Mutating a minibinder against thiamine pyrimidine synthase

The target is thiamine pyrimidine synthase from Actinomycetota.

Target sequence: MRTAAALFGASAMLVTAACGSDDNETSTGTGSGDDSAEAEAKPAELTFVISATAIGPKEDMVLAAAKQLGYFEEEGITLNIENADGSQASLQAIVSGSADISAAEAGVIAVAVNNGLPVVATGGVVQNFPWQIATTPDSDIESGKDLKGKKIGVISLASGSYPYSKAFVEASGLNPESDVEFLPVGTGAQALGALEGGQVDALGLYGQGYQVIENTGVEFKYLENPEFFDGIRSITFVVSQDTLKNNADAVGRFQRAFYKGLVFAAENPEATVQYGYDEFPQVLNGAAPESRLADDVKSMKRWLASALPLEGTLADWSDWGFITDEEWEATQNYLVKTAQLPEALPLKDVWSDSLLKSSNEFDKDAAIADAKAGYKG

Starting binder: MVSEEDKEEFLKLMDKVDNADLKTFDDADKKLTEFLKKLTPEEIFELSDYVPEESTWFVLRKSFK

Computed backbone of the complex, before any changes:
Amino acid sequence: MRTAAALFGASAMLVTAACGSDDNETSTGTGSGDDSAEAEAKPAELTFVISATAIGPKEDMVLAAAKQLGYFEEEGITLNIENADGSQASLQAIVSGSADISAAEAGVIAVAVNNGLPVVATGGVVQNFPWQIATTPDSDIESGKDLKGKKIGVISLASGSYPYSKAFVEASGLNPESDVEFLPVGTGAQALGALEGGQVDALGLYGQGYQVIENTGVEFKYLENPEFFDGIRSITFVVSQDTLKNNADAVGRFQRAFYKGLVFAAENPEATVQYGYDEFPQVLNGAAPESRLADDVKSMKRWLASALPLEGTLADWSDWGFITDEEWEATQNYLVKTAQLPEALPLKDVWSDSLLKSSNEFDKDAAIADAKAGYKG
Amino acid sequence: MVSEEDKEEFLKLMDKVDNADLKTFDDADKKLTEFLKKLTPEEIFELSDYVPEESTWFVLRKSFK
């Protein structure tokens, strides 16, 4: 469909190349043709594979909004979205070339690299650490030091909530082996029941796990994570090394469209969820959108709080998807401390920011205008 | 490619891990670890897709060299 515009540029470039009358003259100074060689993006067909078992109000709906708004089409990308049966399946799909891009936890990517899979992270998606310790609002527990002699409910002893909660206790100046007890309490109603019933004094869950409970009208008091957790990153885009080498431009343009969609989502979470329902109607499971929208918007806003900068406003924000060396170091230190990675890897083996400068060259004001115009479904 | 027999055994062992408390966890973990030592890192990666995402780290760490 975009072919009509693609054919004109080559002829114009040949004419300017034939103008060898040059000397030291300003024949190149007019610059209209050569500097604008990027007038049209090279067409690409990309397959993004969702690695999560459930599609929901998170990066999936940002991806959906960007697609529904035409942001991938603006980049010359035909985007196919598929779902895998887990993170290992999605990583194998990108290694084999049956998919091009996925998003995964930095820890999963690091372990895959450690085990010899030729994959690499290329752009941040979730910027903030998702685990929190919470109590009832009336609790006397105000900080981690108050956990001495207390019980912390974790999802299970095989869940990330357990090593997180131990690291929290340790970073608070306590001995997690002797100063606190950890009890497996699950999620949802079971975890809430353990907290309200006094079987535990606090919970260690992730943000969406708390949001599901809060949607029922329950309130939590959240403890501040100690400084040890500063800068820990979560979900990033991931590609094969072959794709990064051989299709870098298309990956960069994919990320550019996604980050433009993230600006839209930051300005209008409700429209983002509505476009999510258009792209993934199966998430409704037959429910009317109106019956789900309010709760899904709350979840979307909570996810956006984890994906967006902590300081400033949308007008101030830039450098979408960048992760500093210090942040990668903090991330790997956490993974090693919690035994999720046996040792830190050289950053060049897990991360490439080479596409991110170009991925940030999008029209932020256009995305904000689209968001203010609202849902057009 | 993980056999159906190995997948079924993994799921049994992982269920015991998921339902363990602090007193039973070490034994459940030991039995799971002894089973996974018989498998390749690639097979352990495959099995990690059968647990909740918050628990994939626990299975994946069994593949470390």

All structures and binding effects here are model predictions, not experimental findings.

The first mutant is S55D+F58L. Binder Ser55 grazes the target's Ser156, Ala158 and Ser159, while Phe58 rests on Ala158. It ranks far lower than the starting design, which remains the baseline. Both replacements keep the same neighbors and binder Arg61 gains target Ala339, so the contacts don't explain the drop.

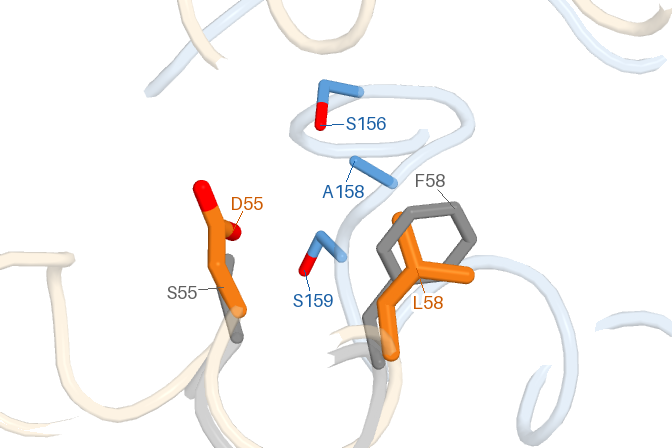
S55D+F58L beside target Ser156, Ala158 and Ser159, with old side chains gray, new ones orange and target residues blue. Here and below, any dashes link polar atoms that lie close in one sampled model; the text counts only contacts that most of the models share.

S55M+W57L changes the same serine along with binder Trp57, which hydrogen-bonds to the target's Ala158 backbone and lies against Ala158 through Gly160, Pro163 and Gln340. This pair is predicted to improve binding and becomes the baseline. Met55 settles against target Ala158 and Ser159, Leu57 sits by Gly107, Val108 and Gln340, and binder Asp18 gains a hydrogen bond to Ser156. Methionine may cover part of the surface tryptophan vacates while leucine finds a nonpolar patch, though neither is tested alone.

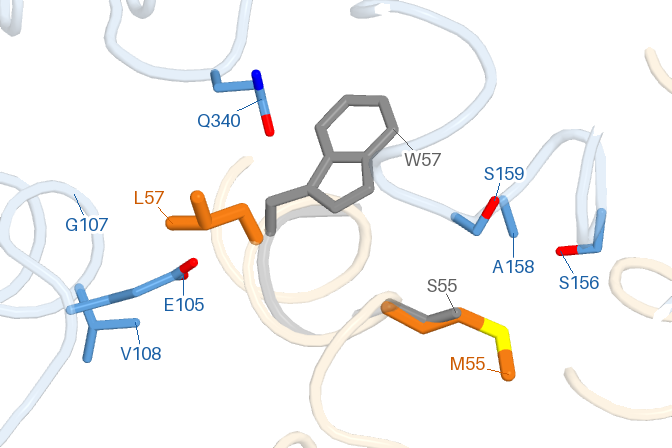
W57L+S55M with target Gly107, Val108, Ala158, Ser159 and Gln340.

Next is L22Y+M55F+L57R+L60R. Binder Leu22 touches target Leu157, Leu60 covers Val108 and Val111, and Met55 and Leu57 sit as just described. The mutant is far inferior by the score. No reliable binding arrangement emerges, plausibly because two charged arginines replace leucines facing the target's valines.

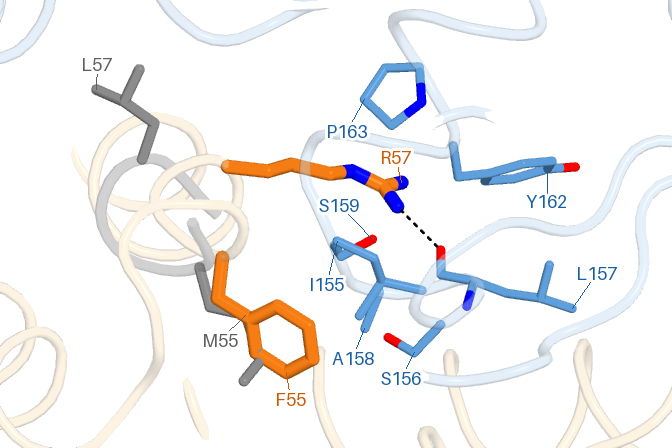
L57R+M55F with the target's Ile155 through Ser159, Tyr162 and Pro163.

In A20I+L22M+F25I+F58L, binder Ala20 starts out skimming target Leu157 and Pro184, with Leu22 and Phe25 against Leu157 and Phe58 against Ala158. Predicted binding is much weaker, and the binder's placement becomes uncertain. All four replacements are hydrophobic, which suggests that shape matters too.

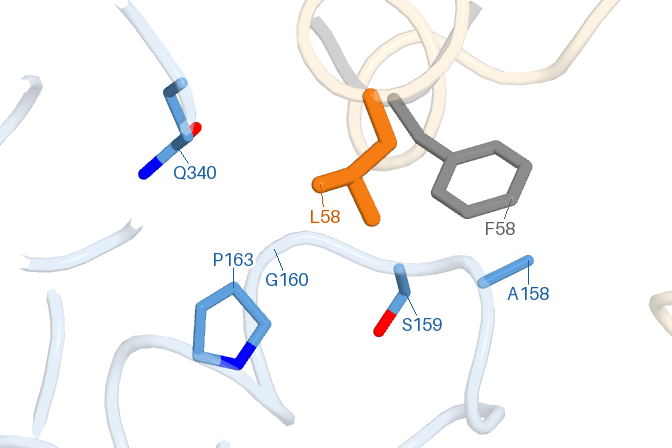
F58L near target Ala158, Ser159 and Gly160.

M14F replaces a binder methionine that only just reaches target Ala158. The ranking is essentially unchanged, so the baseline stays. The ring makes fuller contact with Ala158, but binder Glu54 loses contact with Ser159, perhaps cancelling any gain.

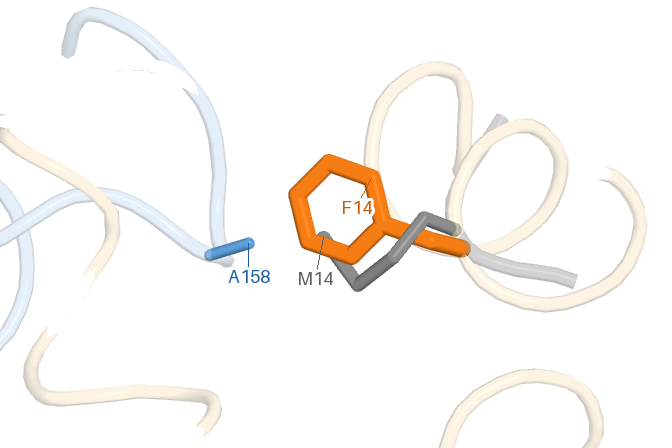
M14F next to target Ala158.

E54R+F58Y alters Phe58, over target Ala158, and Glu54, which touches target Ser159 and forms a backbone-to-backbone hydrogen bond with Gly160. It ranks far lower. Arg54 keeps those interactions, reaches Ile155 and hydrogen-bonds to Ser156, while Tyr58 stays on Ala158. Binder Met55 loses Ser159, however. The charge reversal or the added hydroxyl could be responsible; extra contacts alone evidently guarantee little.

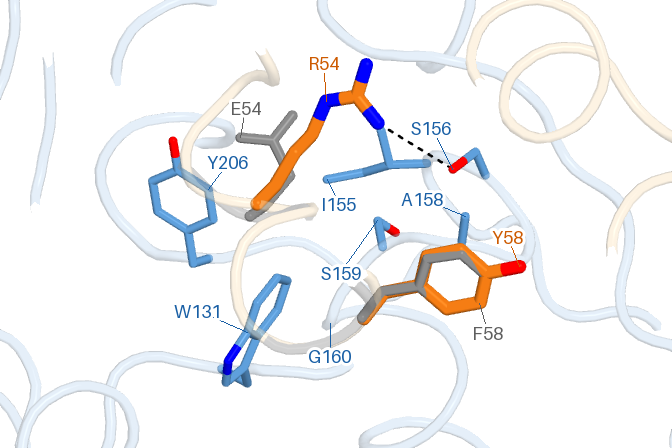
E54R+F58Y with target Ile155, Ser156, Ala158, Ser159 and Gly160.

F45Y adds a hydroxyl to a binder ring nestled among target Gln88, Leu91, Val108, Ala112 and Leu117. Predicted binding is about level, and the mutation is not kept. Tyr45 retains Gln88 and hydrogen-bonds to Asn115 but leaves the nonpolar residues, which looks like an even trade.

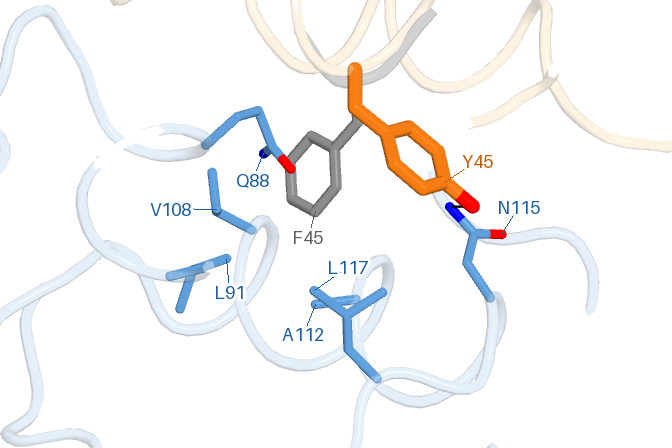
F45Y among target Gln88, Leu91, Val108, Ala112, Asn115 and Leu117.

F64Y makes the same substitution near the binder's C-terminus, where Phe64 contacts target Val111, Gln340, Leu341 and Pro342. It roughly ties with the baseline, which stands. Tyr64 holds on to Leu341 and Pro342 and exchanges the others for Asn114, so either ring seems acceptable.

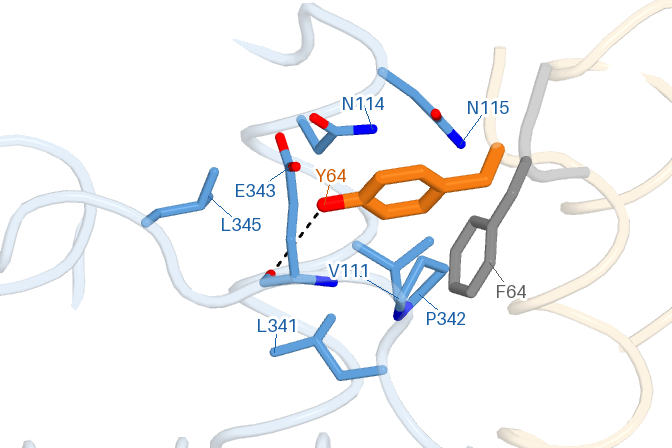
F64Y with target Val111, Asn114, Leu341 and Pro342.

L22K+D49Q+F58Y+R61W involves Leu22 on target Leu157, Phe58 on Ala158, and Arg61, which hydrogen-bonds to the Ala339 backbone. It also changes Asp49, which lies by target Asp85, Gly86 and Gln88 and hydrogen-bonds to the backbone of Ser87, Gln88 and Ala89. The combination is predicted to impair binding severely. Lys22 makes only glancing contact, Tyr58 stays put, and Trp61 spreads over target Ala339 through Pro342. Gln49 still touches Gln88 but loses the hydrogen bonds. That is my main suspect, since a carboxylate is well suited to capping the exposed backbone NH groups at the start of a helix.

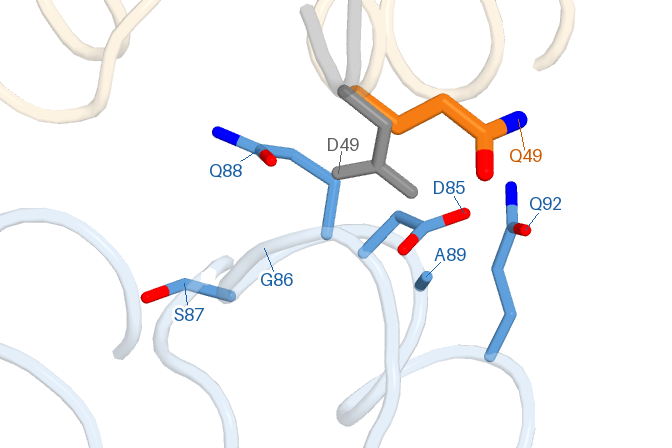
D49Q beside the target's Asp85 through Ala89.

With D21E+F45E+T56I+L57F, two outgoing binder residues are peripheral: Asp21 brushes target Leu157 and Pro184, and Thr56 brushes Val108. Phe45 occupies the patch around target Ala112, and Leu57 the one around Val108. The mutant ranks lower. Glu21 stays marginal, Ile56 has no stable contact, and Phe57 adds Val111. Glu45 hydrogen-bonds to Asn115 but abandons the nonpolar contacts. Tyrosine did likewise without penalty, so the charge may matter, as may binder Glu53 now approaching target Glu105.

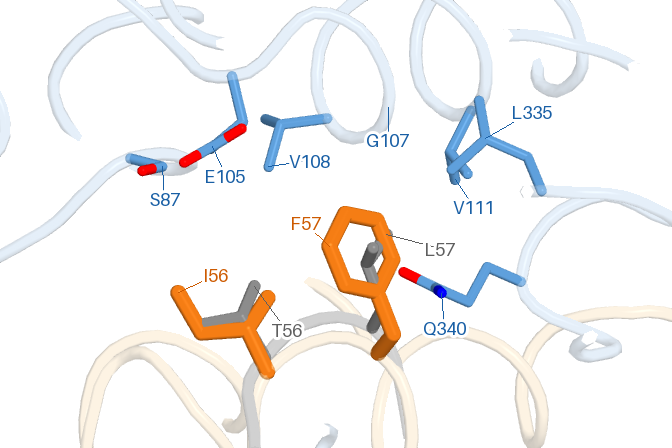
L57F+T56I with target Glu105, Gly107, Val108, Val111 and Gln340.

E46Q+E54N removes two binder charges, one at the fringe of target Gln88 and one beside Ser159 and Gly160. The score hardly moves, and neither mutation is adopted. Gln46 remains peripheral, while Asn54 trades Ser159 for Ile155 and keeps the Gly160 backbone bond. Neither charge appears essential.

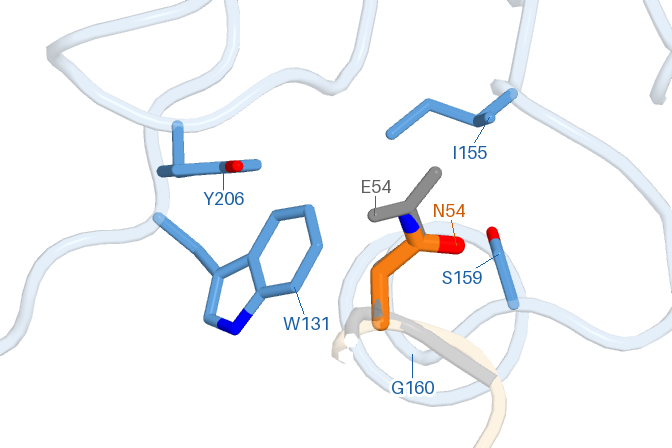
E54N near target Ile155, Ser159 and Gly160.

F45M returns to the binder ring among target Gln88, Leu91, Val108, Ala112 and Leu117. It is predicted to bind more tightly and joins S55M+W57L in the baseline. Met45 keeps Gln88, Ala112 and Leu117, drops the other two and adds Asn115; binder Leu60 also reaches Gln88. A flexible, nonpolar side chain probably fits this partly polar patch better than a rigid ring or a charge.

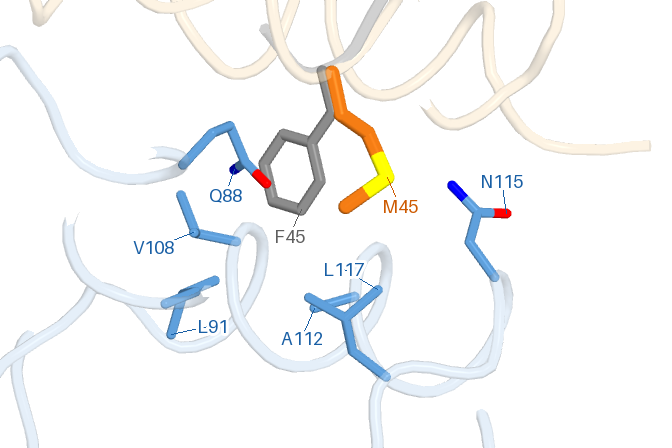
F45M with target Gln88, Ala112, Asn115 and Leu117.

Then comes M14F+D21T+L22E+E54D. Binder Met14 and Asp21 have only light contacts, Leu22 leans on target Leu157, and Glu54 touches Ile155 and Ser159 while bonding to Gly160. The mutant is superior by the score, and all four mutations carry forward. Phe14 meets target Ala158, and Thr21 skims Leu157. Glu22 hydrogen-bonds to Tyr162 and the Phe182 backbone, while the shorter Asp54 adds a hydrogen bond to Ser159. Since M14F alone was neutral, these polar contacts are the likelier explanation, though none is isolated.

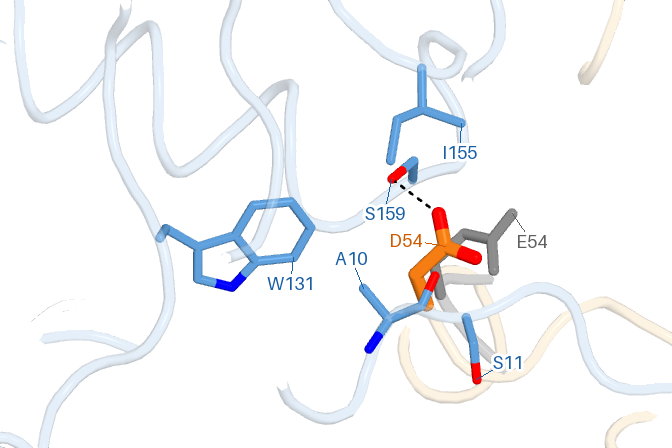
E54D beside target Ile155 and Ser159.

D18M+D54E+M55S+L57Y changes the binder's two aspartates bonded to target Ser156 and Ser159, plus Met55, against Ser156, Ala158 and Ser159, and Leu57, by Val108. It ranks much lower. Met18 and Glu54 lose the serine bonds, Ser55 bonds to the Ala158 backbone, and Tyr57 leaves Val108 for roughly the old tryptophan site. Binder Glu22 also loses its hydrogen bonds and nears the like-charged target Glu181. The damage seems spread across this part of the interface.

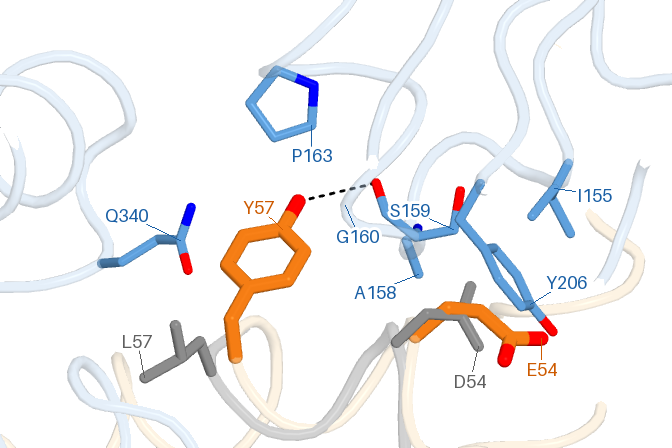
L57Y+D54E with target Ile155, Ser159, Gly160, Pro163 and Gln340.

In A20F+S48Y+F58M+L60M, binder Ala20 and Ser48 lie at the margins, near target Leu157 and Gln88 respectively. Phe58 covers Ala158, and Leu60 meets Gln88, Val108 and Val111. Predicted binding weakens sharply, with no dependable model of the complex. Two bulky rings may crowd the interface, though this is also another loss involving Phe58.

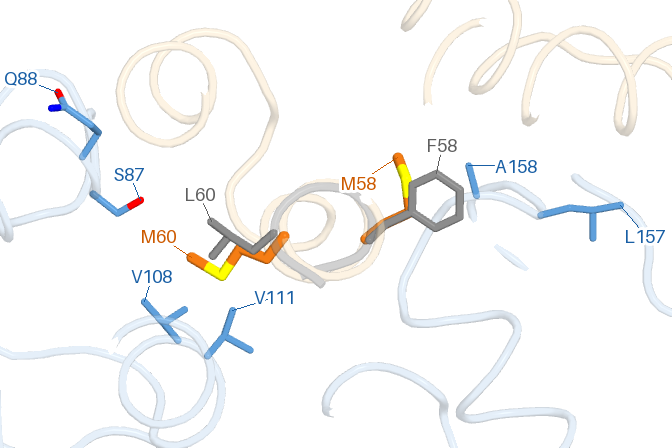
L60M+F58M with target Gln88, Val108, Val111 and Ala158.

E22K+D54S replaces the binder glutamate bonded to target Tyr162 and Phe182 and the aspartate bonded to Ser159 and Gly160. The mutant is inferior by the score. Ser54 preserves both of its bonds, whereas Lys22 loses both and merely grazes Leu157. That points toward position 22, since lysine cannot accept hydrogen bonds as glutamate does.

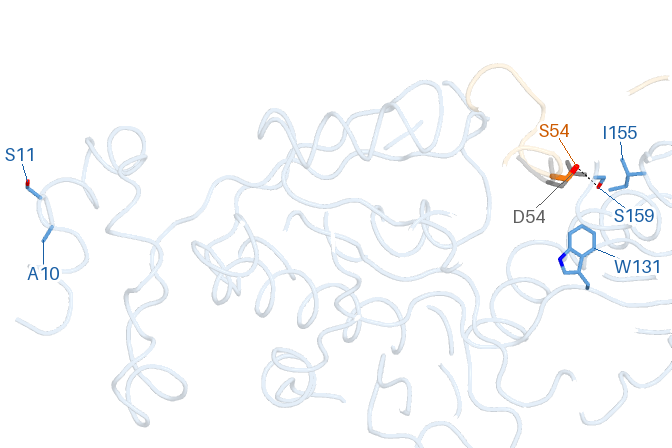
D54S near target Ile155 and Ser159.

The best design overall is M14F+D21T+L22E+F45M+E54D+S55M+W57L. It ranks far higher than the start, and its interface is predicted with confidence.

Final binder: MVSEEDKEEFLKLFDKVDNATEKTFDDADKKLTEFLKKLTPEEIMELSDYVPEDMTLFVLRKSFK

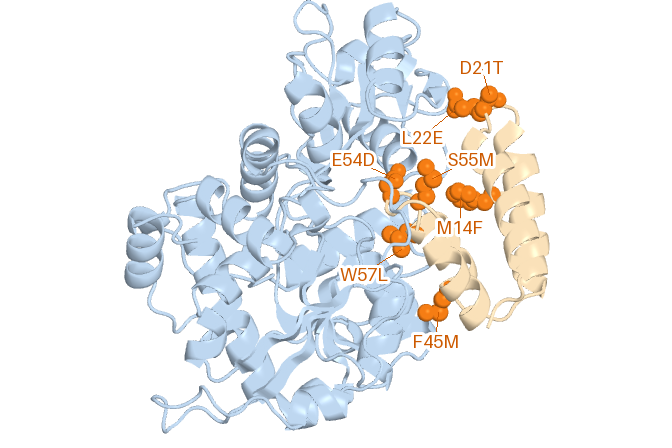
The final complex, with the target pale blue, the binder pale orange and mutated side chains as orange spheres.

Along the target's Val108 to Leu117 stretch, the predictions favor flexible, nonpolar binder side chains: Met45, Leu57 and Leu60. Position 64 takes phenylalanine or tyrosine against target Leu341 and Pro342. The target's loop around Leu157 and Ala158 suits hydrophobic cover from binder Phe25, Met55 and Phe58.

The favored polar contacts are binder Asp49 to the target's Ser87 through Ala89 backbone, Glu22 to Tyr162 and Phe182, Asp18 to Ser156, Arg61 to Ala339 and Ser63 to Asn115. Binder position 54 keeps its backbone bond to Gly160 in every modelled variant, and a short polar side chain there can also bond to Ser159.

The predictions argue against charges at binder positions 45, 57 and 60, lysine at 22, and replacing Asp49 or Phe58. Every mutant lacking Phe58 ranks far lower, but these warnings all come from combined mutations, so the blame on any one position remains an inference.